A minibinder against ribosomal protein uS7

The target is small ribosomal subunit protein uS7 from Leptospira: MSRRRGKVEPRHIEGDPKYNDKVISKFINCLMVDGKKSVAESVFYDALEVIAKKTGQDPFAVFQEALENAKPQVEVKSRRVGGVTYQVPIEVRPERRLALGIRWLIKYSRGRNEKSMKNKLAAEFMEAQKGTGSAIKKKEDIRKMADANKAFSHYRW

The starting binder is a 94-residue miniprotein: MKLSEEEIEKILKEAEPDLKEIIELLNKGDYEKVAKIYIKAAKKGPLLGFAVFIAVDTVAGRALSKDGYPPTYSSKDVKEGLKVIRKFLEEISR

The site spans a strand region of the target around Val84 to Gln87, a helical face running from Lys137 to Tyr155, neighbouring Lys107 and Tyr108, and the terminal Trp157. The binder meets it mainly with its second and third helices and the loop that follows.

All structures and binding effects here are computed, not measured, and may be mistaken. Each mutant is compared with the parent, meaning the best design so far.

1. Carrying histidine in place of Asp57 and lysine in place of Gly68, the binder is predicted to bind far better than the starting design. In helix 3, Asp57 hydrogen-bonds to target Asn149 and the Gln87 backbone. His57 still rests against target Tyr86, now packs against Asn149, and pairs backbone to backbone with Gln87. A ring may fit better than a carboxylate between strand and helix. Loop position 68 makes no lasting contact either way, but neither replacement is tested alone, so credit cannot be assigned. This mutant becomes the parent.

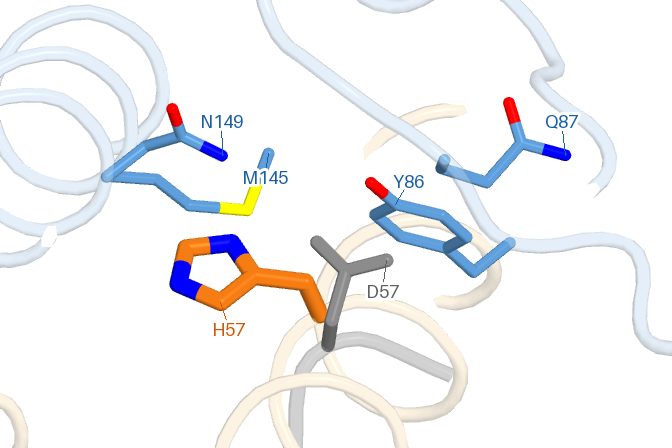
Histidine in place of Asp57, with the old side chain gray, the new one orange, and target Tyr86, Gln87, Met145 and Asn149 blue. Dashes in these pictures mark polar contacts in a single prediction; a bond that most other predictions lack is treated as absent in the text.

2. For the mutant with arginine in place of Tyr69 and glutamate in place of Lys87, the predicted verdict is a far weaker binder. Loop residue Tyr69 nestles among target Tyr108, Lys137 and Lys138 and hydrogen-bonds to Asp141, whereas arginine only grazes Asn113 and Ser134. In helix 4, glutamate loses Lys87's contacts with target Gly83 and Val84. Either loss could matter, and the parent stays.

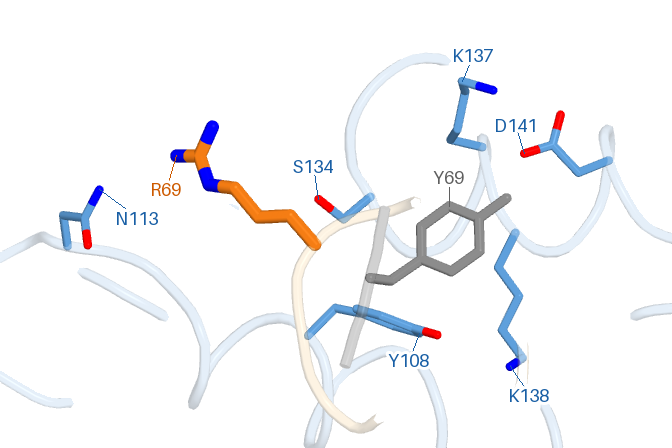
Arginine in place of Tyr69, with target Tyr108, Asn113, Ser134, Lys137, Lys138 and Asp141.

3. The bottom line on serine in place of Leu47 is poorer predicted binding. This helix 3 leucine lies against target Trp157, and serine makes no persistent contact. A small polar group probably leaves the indole ring less well covered. Leucine is kept.

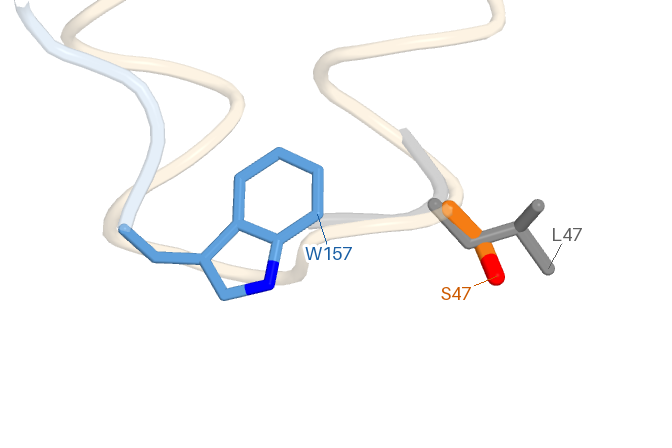
Serine in place of Leu47, with target Trp157.

4. With valine in place of Ala42 and phenylalanine in place of Tyr69, modelled binding is greatly impaired. In helix 2, valine touches target Phe152 and Tyr155 just as alanine does, though binder Lys43 loses Tyr155. Phe69 keeps the tyrosine's packing but has no hydroxyl to bond with target Asp141. That missing bond is a plausible cost, although this mutant cannot separate the two replacements. Neither is kept.

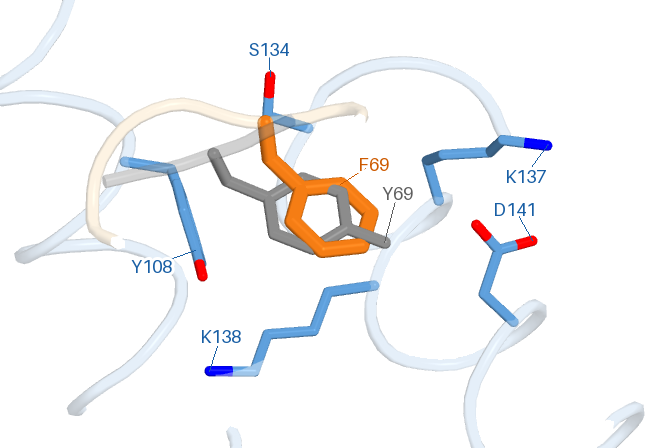
Phenylalanine in place of Tyr69, with target Tyr108, Ser134, Lys137, Lys138 and Asp141.

5. For valine in place of Phe53, the computed verdict is a weaker binder. From helix 3, the phenylalanine reaches target Tyr86 on the strand and Asn149 and Phe152 on the helix. Valine reaches only Phe152, so it seems too short to bridge the two surfaces. The parent stands.

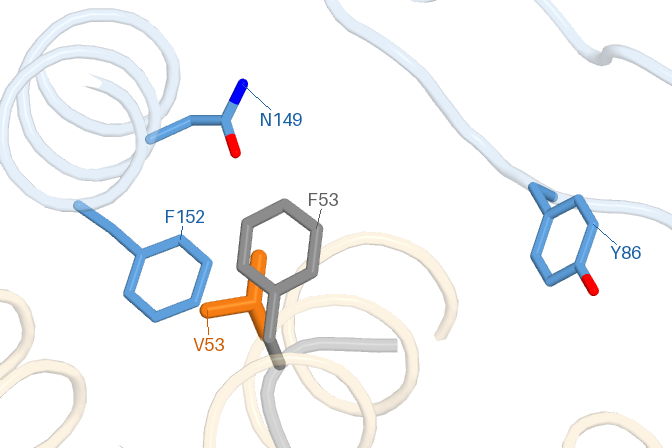
Valine in place of Phe53, with target Tyr86, Asn149 and Phe152.

6. Alanine in place of Gly61 comes out with poorer predicted binding. This helix 3 glycine just brushes target Gln87 and Met145. Alanine packs against target Val76 and Gln87, but binder Phe53 loses target Tyr86. Even a methyl group may hold the helix off the strand, so new contacts need not mean a better fit. Glycine stays.

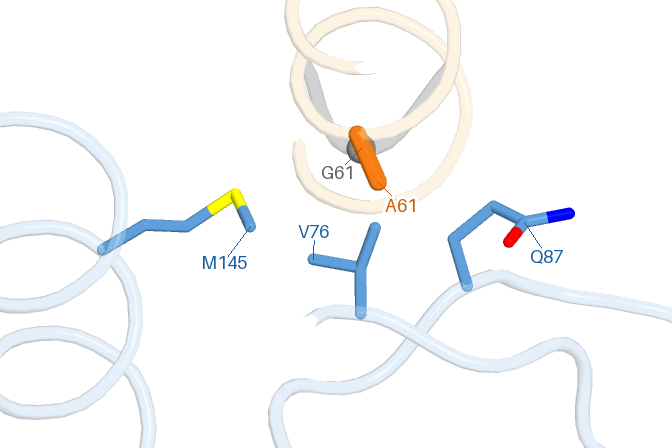
Alanine in place of Gly61, with target Val76, Gln87 and Met145.

7. Carrying phenylalanine in place of Ile39, the binder is expected to bind less well. The helix 2 isoleucine touches target Ala151, Phe152 and Tyr155. Phenylalanine keeps the first two but misses Tyr155, which binder Lys43 also loses. Shape appears to matter more than hydrophobic bulk here, and isoleucine remains.

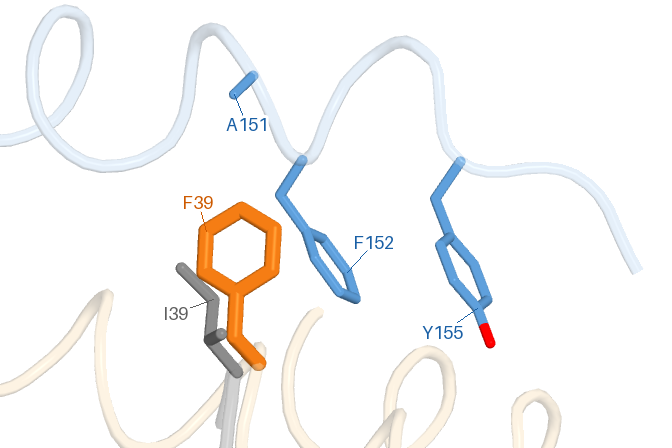
Phenylalanine in place of Ile39, with target Ala151, Phe152 and Tyr155.

8. For isoleucine in place of Phe88, the predicted verdict is a roughly equivalent binder. In the parent, this helix 4 ring only skims target Val81, Gly82, Val84 and Trp157. Isoleucine settles against target Val84, while binder Phe50 and Phe53 shed some contacts. This edge position seems to accept either hydrophobic side chain. The parent is unchanged.

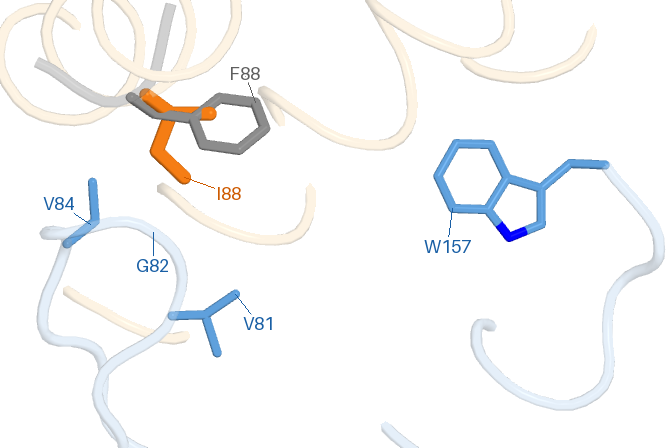
Isoleucine in place of Phe88, with target Val81, Gly82, Val84 and Trp157.

9. The bottom line on valine in place of Phe53 together with serine in place of Gly61 is much poorer predicted binding. Valine again loses target Tyr86 and Asn149, while serine presses against Gln87. The drop exceeds that for valine alone, suggesting that serine, like alanine, crowds position 61. Both are dropped.

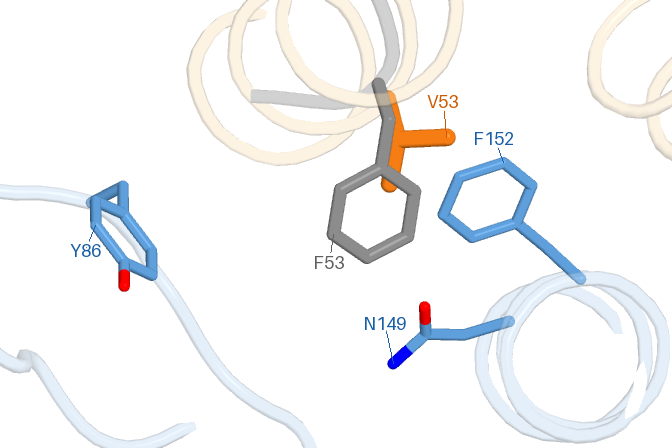
Valine in place of Phe53, with target Tyr86, Asn149 and Phe152.

10. With valine in place of Ala42 on its own, modelled binding is impaired. Contacts with target Phe152 and Tyr155 persist, but binder Ile39 loses target Ala151. The branched side chain may nudge the helices apart. The loss is smaller than in mutant 4, implying that removing the Tyr69 hydroxyl adds a cost there. Alanine stays.

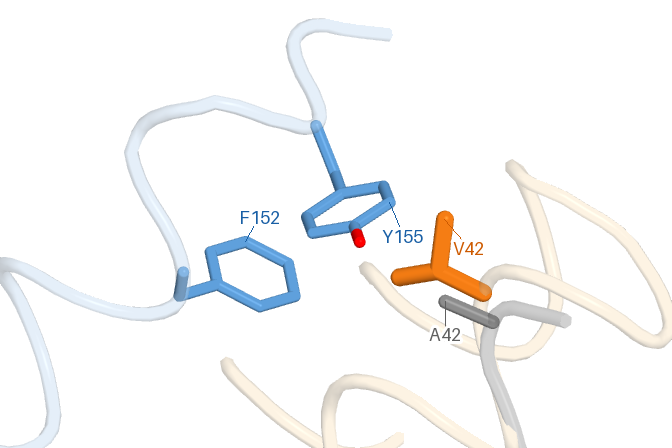
Valine in place of Ala42, with target Phe152 and Tyr155.

11. For arginine in place of Tyr31, the computed verdict is a far weaker binder. The helix 2 tyrosine lies across target Asp141, Lys144 and Met145. With arginine, no reliable bound arrangement emerges, so its contacts cannot be read. Losing a flat ring and adding positive charge near Lys144 are possible causes. Tyrosine is retained.

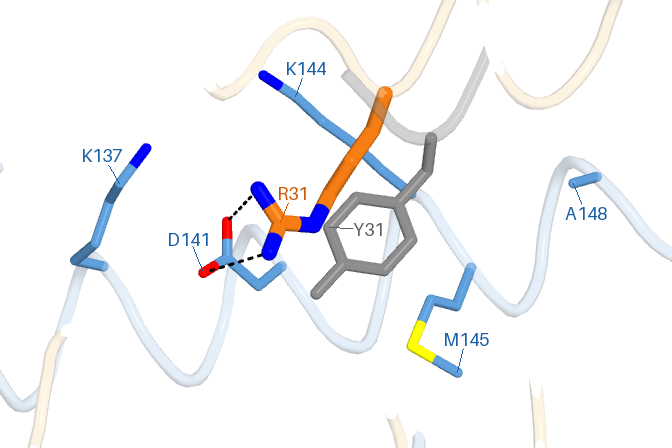
Arginine in place of Tyr31, with target Lys137, Asp141, Lys144, Met145 and Ala148.

12. Glutamate in place of Lys66 comes out with improved predicted binding. This loop lysine grazes target Tyr108, and glutamate only grazes Lys107 and Tyr108, so direct contacts explain little. A negative charge may suit the lysine-rich target surface nearby. Elsewhere, binder Tyr38 and His57 gain hydrogen bonds to target Asn149. This mutant becomes the parent.

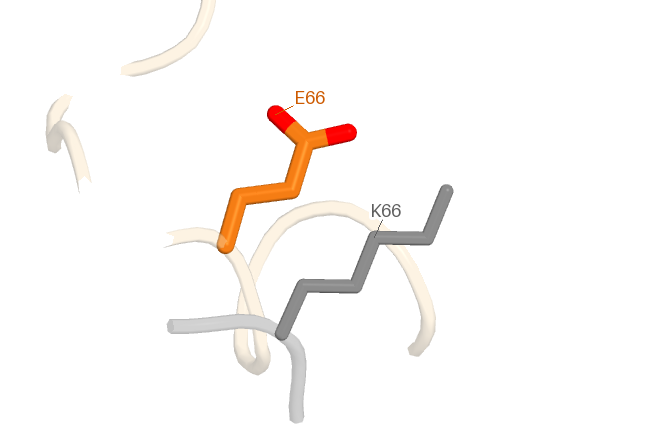
Glutamate in place of Lys66, with no target residue near enough to be drawn.

13. Carrying glutamate in place of Lys13 and leucine in place of Ile39, the binder is expected to bind less well. Position 13, in helix 1, has no stable target contact either way. Leucine, like phenylalanine earlier, keeps target Ala151 and Phe152 but misses Tyr155, as does binder Lys43. That repeated pattern points to position 39, though an effect of Glu13 cannot be excluded. Neither is carried forward.

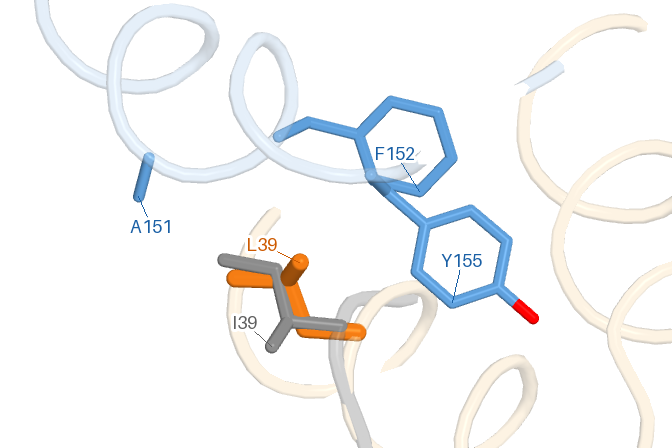
Leucine in place of Ile39, with target Ala151, Phe152 and Tyr155.

14. For phenylalanine in place of Ala60, the predicted verdict is an improved binder. In helix 3, alanine hardly reaches target Met145, whereas the ring packs against Asp141, Ile142 and Met145, apparently filling spare, largely hydrophobic space. Binder Tyr31 also gains a hydrogen bond to target Asp141, and binder Phe53 and His57 reach target Val88. This mutant becomes the parent.

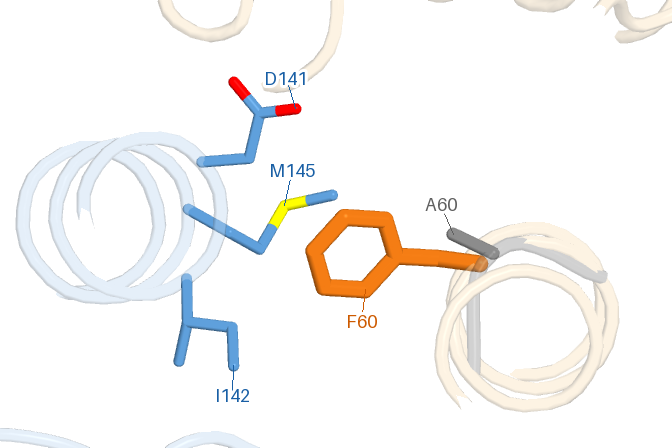
Phenylalanine in place of Ala60, with target Asp141, Ile142 and Met145.

15. The bottom line on valine in place of Phe53, now in the Phe60 parent, is poorer predicted binding. Valine keeps target Phe152 but loses Tyr86 and Val88, and the hydrogen bonds from binder Tyr31 and Tyr38 disappear. The added ring at 60 does not appear to make up for the missing one at 53. The parent stays.

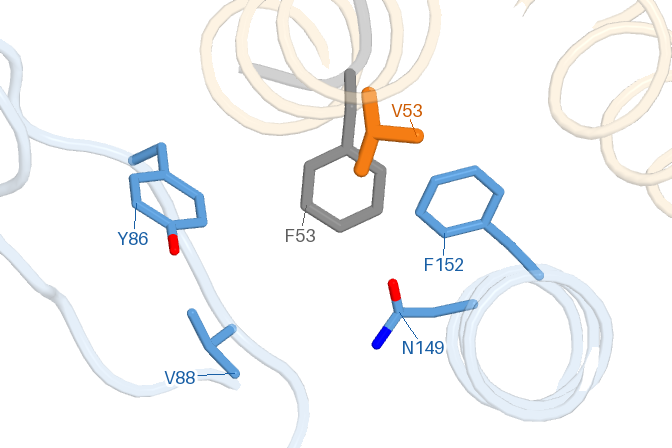
Valine in place of Phe53, with target Tyr86, Val88, Asn149 and Phe152.

The best design is mutant 14, which carries His57, Phe60, Glu66 and Lys68. Its interface is modelled with confidence, and it is predicted to bind far better than the start.

Its sequence is: MKLSEEEIEKILKEAEPDLKEIIELLNKGDYEKVAKIYIKAAKKGPLLGFAVFIAVHTVFGRALSEDKYPPTYSSKDVKEGLKVIRKFLEEISR

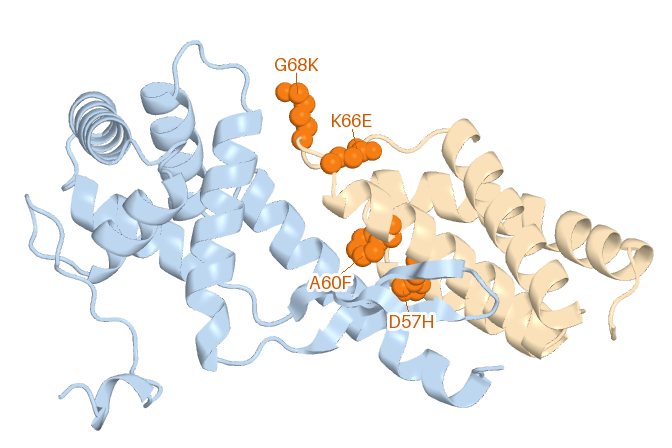
The whole final complex, with the target pale blue, the binder pale orange, and side chains that differ from the start as orange spheres.

For this target, the predictions favor an aromatic core on the binder: Phe53 bridging target Tyr86 and Phe152, Phe60 against target Ile142 and Met145, and Tyr31 and Tyr69 both hydrogen-bonded to target Asp141. Toward the target's C-terminus, they favor binder Ile39 and a small Ala42 against Tyr155, with hydrophobic Leu47 covering Trp157. Binder His57 and Lys68 are favored as a pair, the first bonding to target Gln87 and Asn149 and the second to Gly111 and Asn113 in the final model. Glutamate is preferred to lysine at binder position 66, while 88 accepts phenylalanine or isoleucine.

The predictions argue against shrinking binder positions 47 or 53, enlarging 42 or 61, reshaping Ile39, or replacing Tyr31 or Tyr69. Added bulk appears to help where there is room, as at 60, and to hurt just one residue along.